A tryptophan sat in a loop of our target, a DUF1499 domain-containing protein from Gammaproteobacteria, with a proline, an arginine and two more aromatic residues for company. Facing it was a 68-residue minibinder of three helices. Every structure and binding effect here was predicted by computation, not measured.

The target: MRLTAGFSPLPVILLLALTGCGAMTEHRVGVVEGELTKCPEWPRCVSSQEANSDKQVDPLVLTVGNREGWDSAMAAVADMERTTIVEERDGYLRAEIISPWRFYTDDLELLLMPEEGIIHVRSTGRIGYYDFNVNRDRAEALRSELVQRGVVMAP

The starting binder: QEELSDEEIVALYEKYVKEYAAARKAGVSQDSAKAKSLRRKIRKLQKEAADDKELFKELYELVMKYGQ

Modelled complex:
Amino acid sequence: MRLTAGFSPLPVILLLALTGCGAMTEHRVGVVEGELTKCPEWPRCVSSQEANSDKQVDPLVLTVGNREGWDSAMAAVADMERTTIVEERDGYLRAEIISPWRFYTDDLELLLMPEEGIIHVRSTGRIGYYDFNVNRDRAEALRSELVQRGVVMAP
Amino acid sequence: QEELSDEEIVALYEKYVKEYAAARKAGVSQDSAKAKSLRRKIRKLQKEAADDKELFKELYELVMKYGQ
């Protein structure tokens, strides 16, 4: 019964087909070497740390102290429709934006840079080639809300 | 090969999402065998559509339509 060691799974190629680079289900989040994870190649992500203008958004420039600004940013994210903060630590926050029944989930990430007085923003879909500009719109809606709350510089 | 056309993907997706929406509205648990089966079929079609901008949009809009 324990003779399954000789039963090799099919080659990596089949695993890739099952996990599907053609399905574009890859998602990576978090902080790598002090920066938000890079956007995927596909046009479903924006970040303030991207150089490519198609993916670039401006960072959130604080007009108040870091603690007040960060607390206000977290509160604003928690107030967003269909949004749940799922990770928060040391000036990093990740929220999930969840469609009905979680068939689609996007990630919104904030990273505080206390020495610069800014918050970096990344908003990305987890699946699909294109996001109908939803992630850019989300990042700019957050900016507008924080400007309205008096903690971020107006564009 | 049994590859679905874009039109077949949209039709099946709509069918499964409508069935899922109706089941959840009727109080069927998300952990039921029926709900799990429908989710598996729905997610499989989402992955098949992930590379196609217009197809992905059609599927996404169906979830938003029936989830209102």

That tryptophan was W101, in the target's stretch from P100 to Y104, and a second stretch ran from I127 to F132. The binder's first two helices lay mainly against the former, while helix 3 reached both. Any residue numbered 100 or above is the target's, and I will flag its lower-numbered ones. Each trial edited the working design, the best binder up to then.

## Trial 1: K47Q

Consider K47Q. Relative to the starting binder, predicted affinity was about unchanged. The lysine, on helix 2, had no steady contact, and the glutamine only grazed the target's M24. Its charge seemed to matter little, and the lysine stayed.

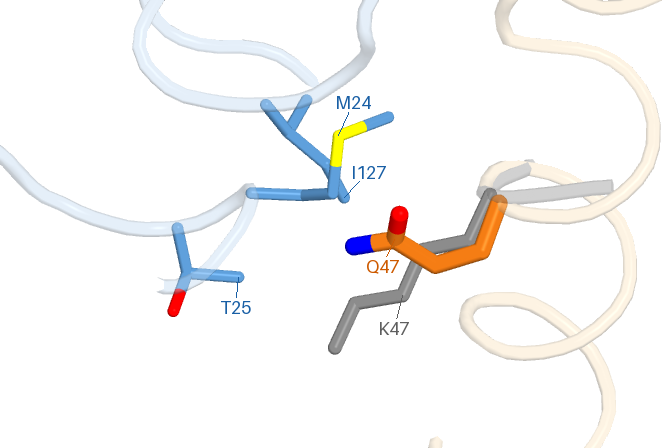
K47Q near the target's M24, T25 and I127, with the old binder laid onto the new pose, the old side chain gray, the new one orange and target residues blue. Dashes in these pictures mark polar contacts in a single prediction; the description keeps to bonds found in a majority of the models.

## Trial 2: Q46W

What happened to predicted binding with Q46W was that it fell steeply. This helix 2 glutamine had hydrogen-bonded to the backbone of F103 and rested against Y104. The variant could not be placed reliably, so I can only infer that tryptophan was too bulky for this polar spot.

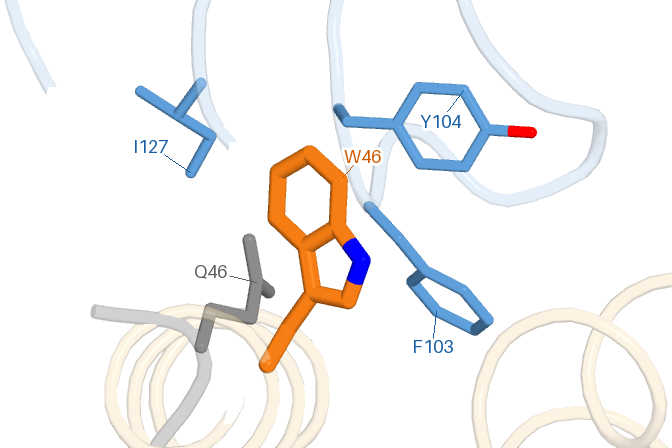
Q46W beside the target's F103, Y104 and I127.

## Trial 3: Y13M+Y60L

Y13M+Y60L, applied to the working design, yielded a looser binder in the model. Y13 on helix 1 had hydrogen-bonded to Y104, while Y60 on helix 3 lay against Y104 and F132. No dependable pose emerged. Losing the hydroxyl at 13, the ring at 60, or both might explain the drop.

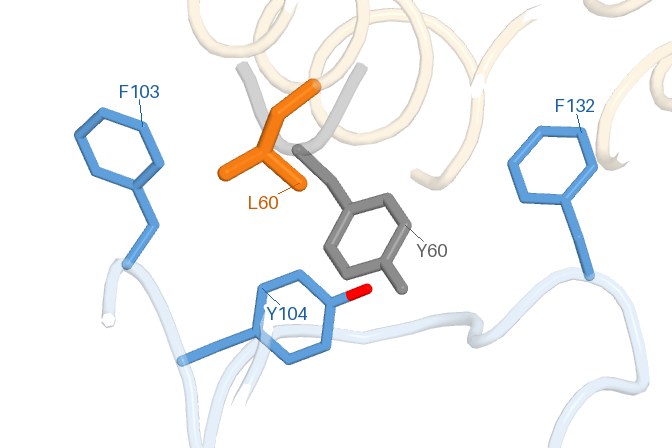
Y60L with the target's F103, Y104 and F132.

## Trial 4: A21L+I42V

When the binder carried A21L+I42V, its expected affinity fell. A21 on helix 1 had touched W101, and I42 on helix 2 had touched F103. With the new pose uncertain, I could not tell crowding by leucine from a gap left by valine.

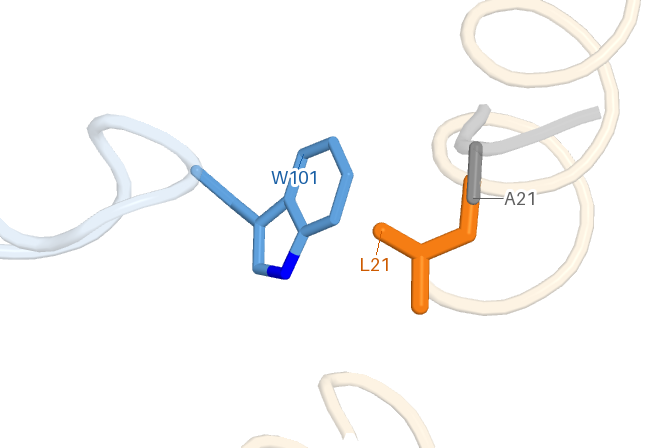
A21L next to the target's W101.

## Trial 5: K53E+F56A

K53E+F56A versus the working design came out roughly equivalent in predicted binding. On helix 3, position 53 kept Y130 but lost Y129. F56 had reached Y104, I127, G128 and F132, whereas alanine kept only F132. The backbone hydrogen bond from the binder's A50 to Y129 also went. These losses do not explain the tie, and neither edit was kept.

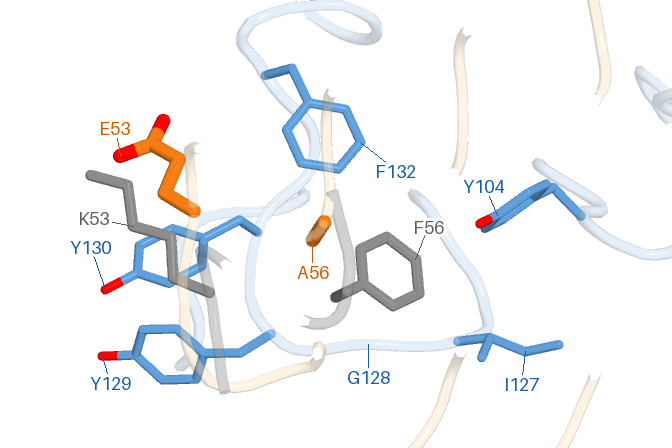
F56A and K53E among the target's Y104, I127, G128, Y129, Y130 and F132.

## Trial 6: I42A+D51A

Consider I42A+D51A. Against the working design, computed affinity was lowered. I42 had leaned on F103, while D51, in the loop after helix 2, had only brushed Y129. There was no trustworthy pose. Shrinking I42 had now twice accompanied a loss, suggesting that its hydrophobic bulk mattered, though it never changed alone.

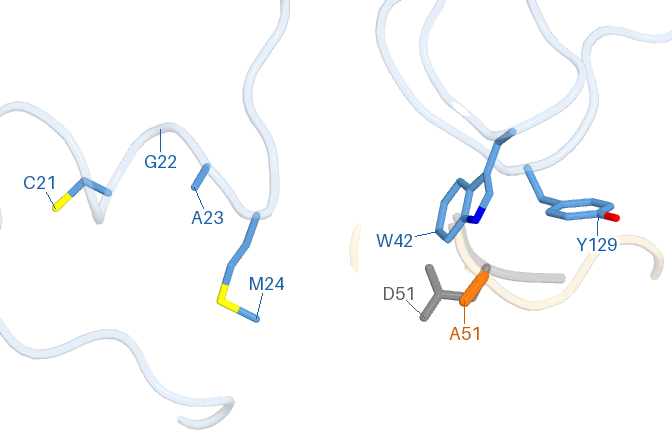
D51A near the target's C21, G22, A23, M24, W42 and Y129.

## Trial 7: R24Q

With R24Q, predicted binding went up. The arginine on helix 1 had scarcely met W101, but the shorter, neutral glutamine settled against it. The binder's Y20 gained a hydrogen bond to the backbone of W101, and its Q30 bonded to the backbone of P100 and lay against R102.

That closer fit apparently outweighed the loss of Q46's bond to F103, F56's contact with Y104 and V63's with P100. R24Q entered the working design.

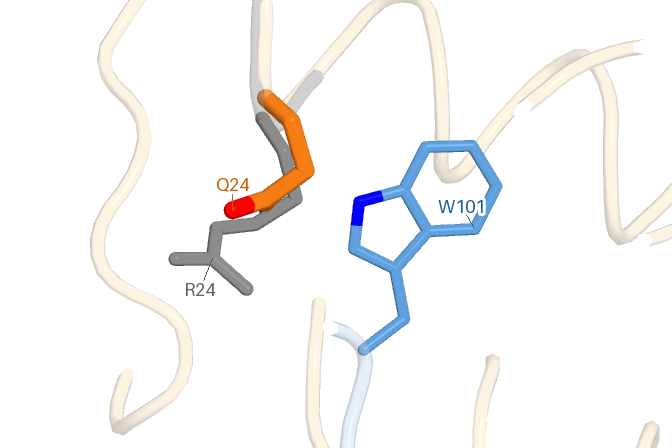
R24Q at the target's W101, with the old binder laid onto the new pose.

## Trial 8: R43K+Y60F

R43K+Y60F yielded a binder predicted to be tighter. On helix 2, lysine preserved the arginine's hydrogen bond to the backbone of R102 and added packing on F103. Phenylalanine at 60 still met Y104 and F132, so the hydroxyl looked dispensable. The binder's Q46 also regained its bond to F103. Both edits were carried forward, with the credit undivided.

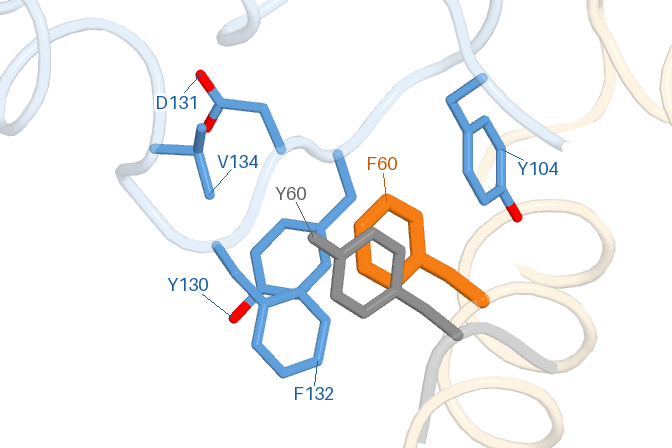
Y60F with the target's Y104, Y130, D131, F132 and V134.

## Trial 9: V17F+K57I

Once the binder carried V17F+K57I, its modelled affinity dropped sharply. V17 on helix 1 had lightly touched W101 and F103, and K57 on helix 3 by now had no steady contact. A large ring may not have fitted at 17, but with two edits and no reliable pose, that remained a guess.

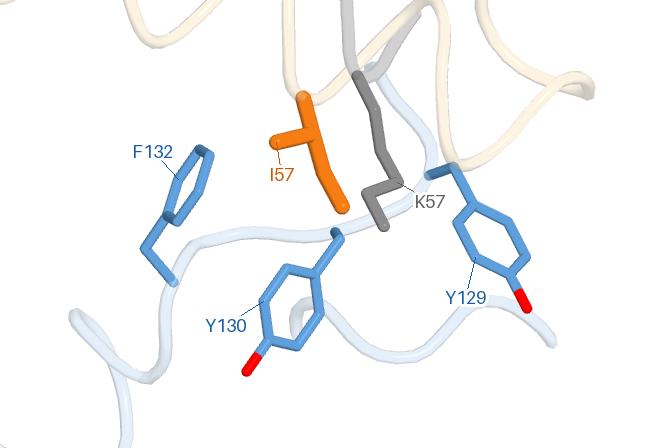
K57I near the target's Y129, Y130 and F132.

## Trial 10: R39Y

R39Y versus the working design was far weaker in predicted binding. R39 on helix 2 had lain against F103 and R102, despite sharing the latter's positive charge. Tyrosine kept only F103. The binder gained contacts through V17, Q24 and K43, but lost Y20's bond to W101 and Q30's hold on P100 and R102. Removing an apparent repulsion seemed to have unsettled a useful network.

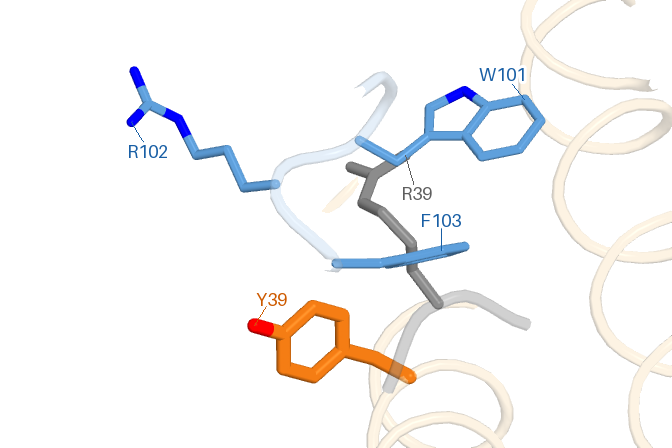
R39Y beside the target's W101, R102 and F103.

## Trial 11: K53E+F56I

Consider K53E+F56I. Relative to the working design, expected affinity was lowered. Glutamate at 53 still lay against Y129, but where F56 had covered I127 and G128, isoleucine only skimmed G128 and Y129. Poorer packing might be responsible, yet alanine had been tolerated alongside K53E in an earlier background, so side-chain size alone was no explanation.

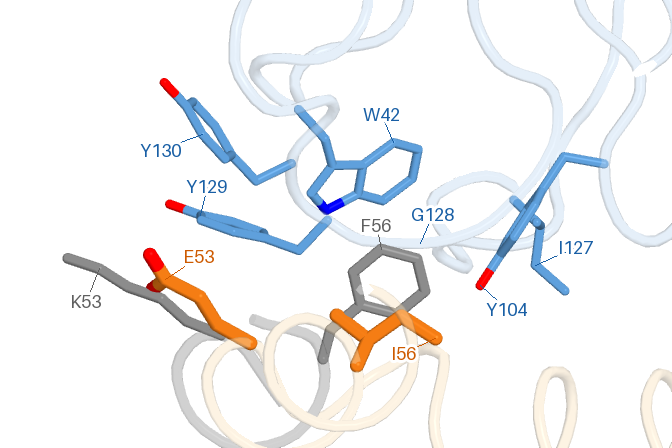
F56I and K53E with the target's W42, Y104, I127, G128, Y129 and Y130.

## Trial 12: F60P

What happened with F60P was that predicted binding plunged. The ring that had met Y104 and F132 was gone, and no credible pose was found. Proline also lacks the backbone NH that a helix needs, so it probably disturbed helix 3 itself.

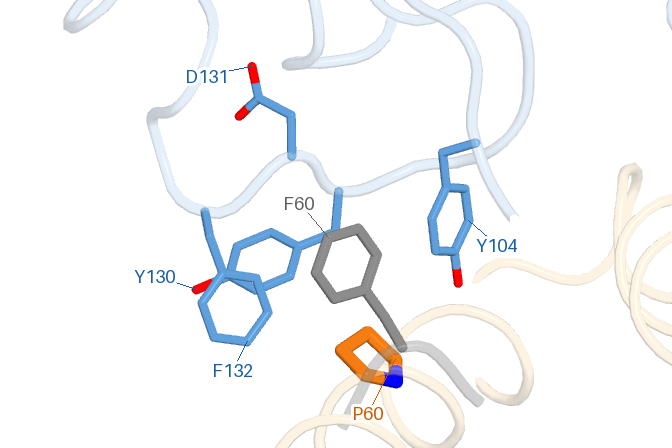
F60P near the target's Y104, Y130, D131 and F132, with the variant laid onto the earlier design's pose.

## Trial 13: R39K

R39K, applied to the working design, yielded a much looser binder in the model. Lysine kept the charge and the contact with F103, but left R102, and the pose shifted. As with tyrosine, the binder's Y20 bond and Q30 contacts vanished, and new contacts from V17, K43 and A50 did not compensate. I inferred that arginine's flat guanidinium group, which can stack with another arginine, mattered more than charge alone.

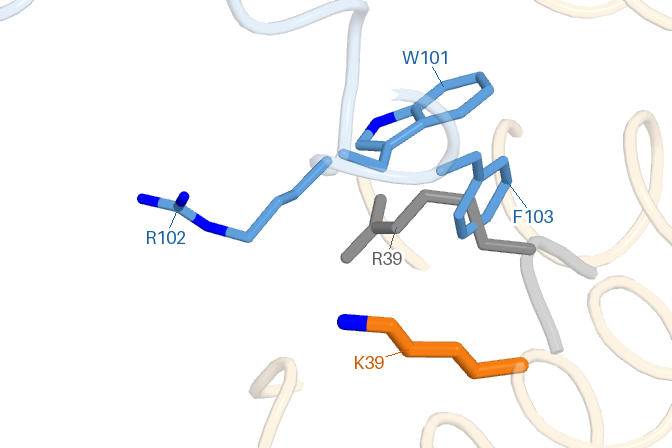
R39K beside the target's W101, R102 and F103.

## Trial 14: Q46A+A50N

With Q46A+A50N in the binder, predicted affinity declined. Alanine at 46 gave up both the bond to F103 and the packing on Y104. At the end of helix 2, asparagine traded A50's contact with I127 for a hydrogen bond to the backbone of G128. The new bond apparently failed to repay those losses.

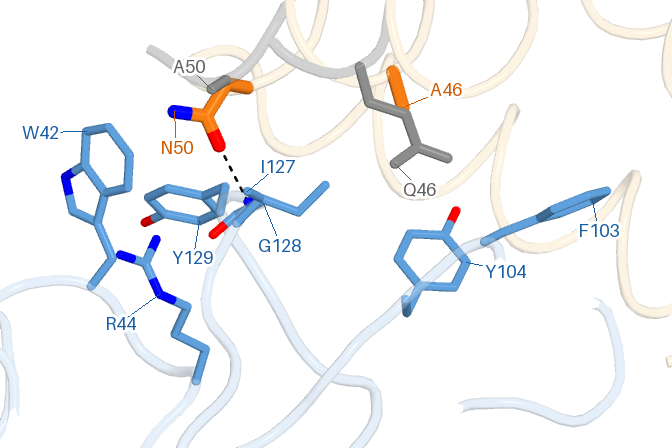
A50N and Q46A with the target's W42, R44, F103, Y104, I127, G128 and Y129.

## Trial 15: D31L+K43I

D31L+K43I versus the working design was much weaker in computed binding. D31, in the loop after helix 1, lost its salt bridge to R102. Isoleucine at 43 could not make lysine's backbone hydrogen bond and hardly reached R102 or F103. The binder's Y66 picked up W101, but stripping two polar partners from R102 probably cost more.

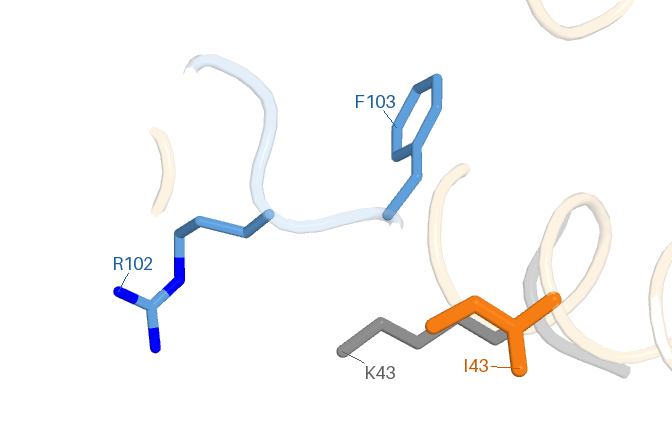
K43I next to the target's R102 and F103.

## Trial 16: F56W+G67I

Consider F56W+G67I. Relative to the working design, predicted affinity was raised. F56 had covered just I127 and G128. Tryptophan added Y104, Y129 and Y130, and hydrogen-bonded to the backbone of Y130, something its ring NH allows and phenylalanine's ring cannot.

At the far end of helix 3, G67 had barely reached W101, whereas isoleucine pressed on both P100 and W101. The binder's Y66 also met W101, though Q46 lost its bond to F103. Either edit could have driven the gain, and both joined the working design.

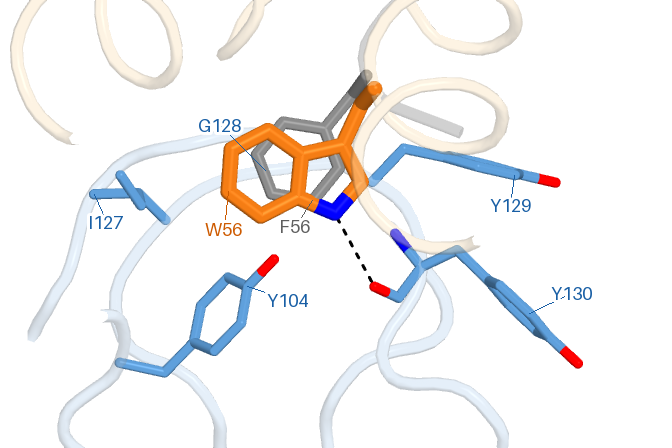
F56W among the target's Y104, I127, G128, Y129 and Y130.

## Trial 17: E19K+V63T

With E19K+V63T, predicted binding stayed about where it was. Position 19 on helix 1 had no steady contact with either charge. On helix 3, threonine kept valine's packing on F103 and Y104 and added a hydrogen bond to Y104. The binder's V17 and Q46 also engaged F103. Perhaps the cost of burying a hydroxyl offset these gains. The pair was not kept.

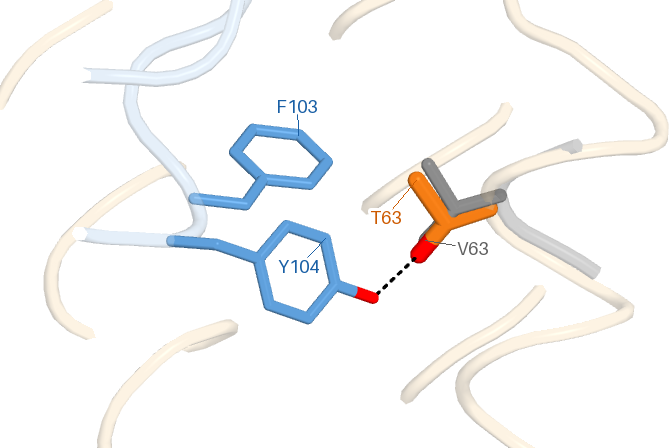
V63T against the target's F103 and Y104.

## Trial 18: D31S+A50L

D31S+A50L yielded a binder expected to be far looser. Serine lost the salt bridge to R102, and the binder's Q30 left R102 too. Leucine turned A50's glancing contacts into packing on the target's T25 and I127, and the binder's E61 reached F132. Both replacements of D31 had now accompanied large losses, which pointed to the salt bridge without isolating it.

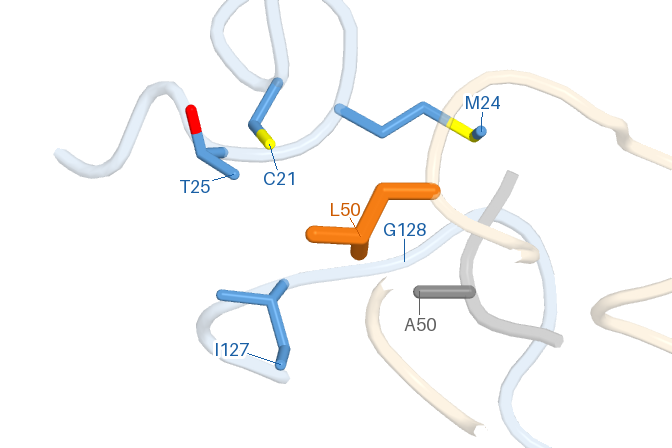
A50L near the target's C21, M24, T25, I127 and G128.

## Trial 19: A21V

When the binder carried A21V, its predicted affinity fell. Valine touched W101 as alanine had, and the binder's V17 and Q46 gained contacts with F103, but I67 lost P100. Extra bulk may have nudged the target's loop, which would also fit the earlier loss involving leucine here.

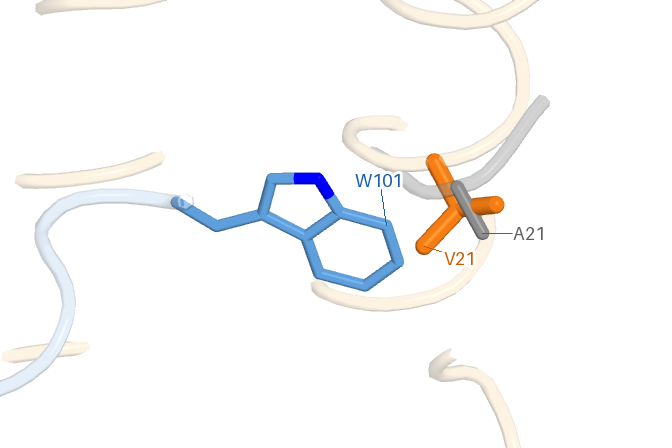
A21V next to the target's W101.

## What the predictions favored

The best design carried R24Q+R43K+F56W+Y60F+G67I. It was predicted to bind far better than the start, with a confidently modelled interface.

Its sequence: QEELSDEEIVALYEKYVKEYAAAQKAGVSQDSAKAKSLRRKIKKLQKEAADDKELWKELFELVMKYIQ

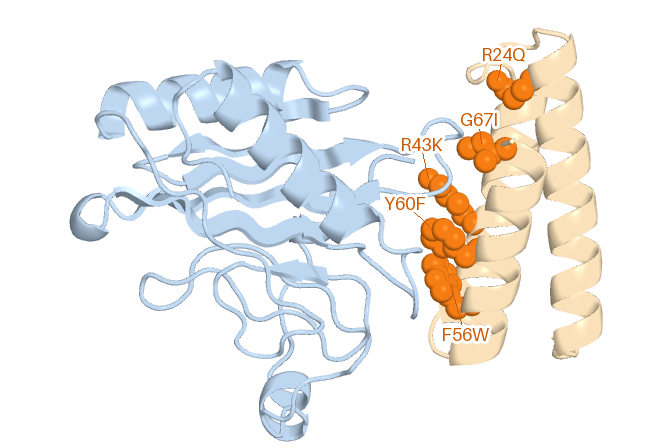
The final complex, with the target pale blue, the binder pale orange and side chains that differ from the start as orange spheres.

Around the target's W101, the predictions favored a close fit from the binder's Y20, a small A21 and a neutral Q24, with Y66 and I67 contributing from helix 3. At R102 they favored an acid at 31, Q30 alongside, lysine at 43 bonding to the backbone, and specifically arginine at 39.

The target's F103 and Y104 were best served by hydrophobic bulk at 42, valine or threonine at 63, and hydrogen bonds from Y13 and Q46. Toward I127 through F132, the favored binder offered tryptophan at 56 and phenylalanine at 60. Several of these preferences rested on paired edits and were correspondingly less certain.

The predictions argued against enlarging 21, putting tryptophan at 46 or proline within helix 3, taking away R102's polar partners, and replacing R39 merely because two positive charges sat close together.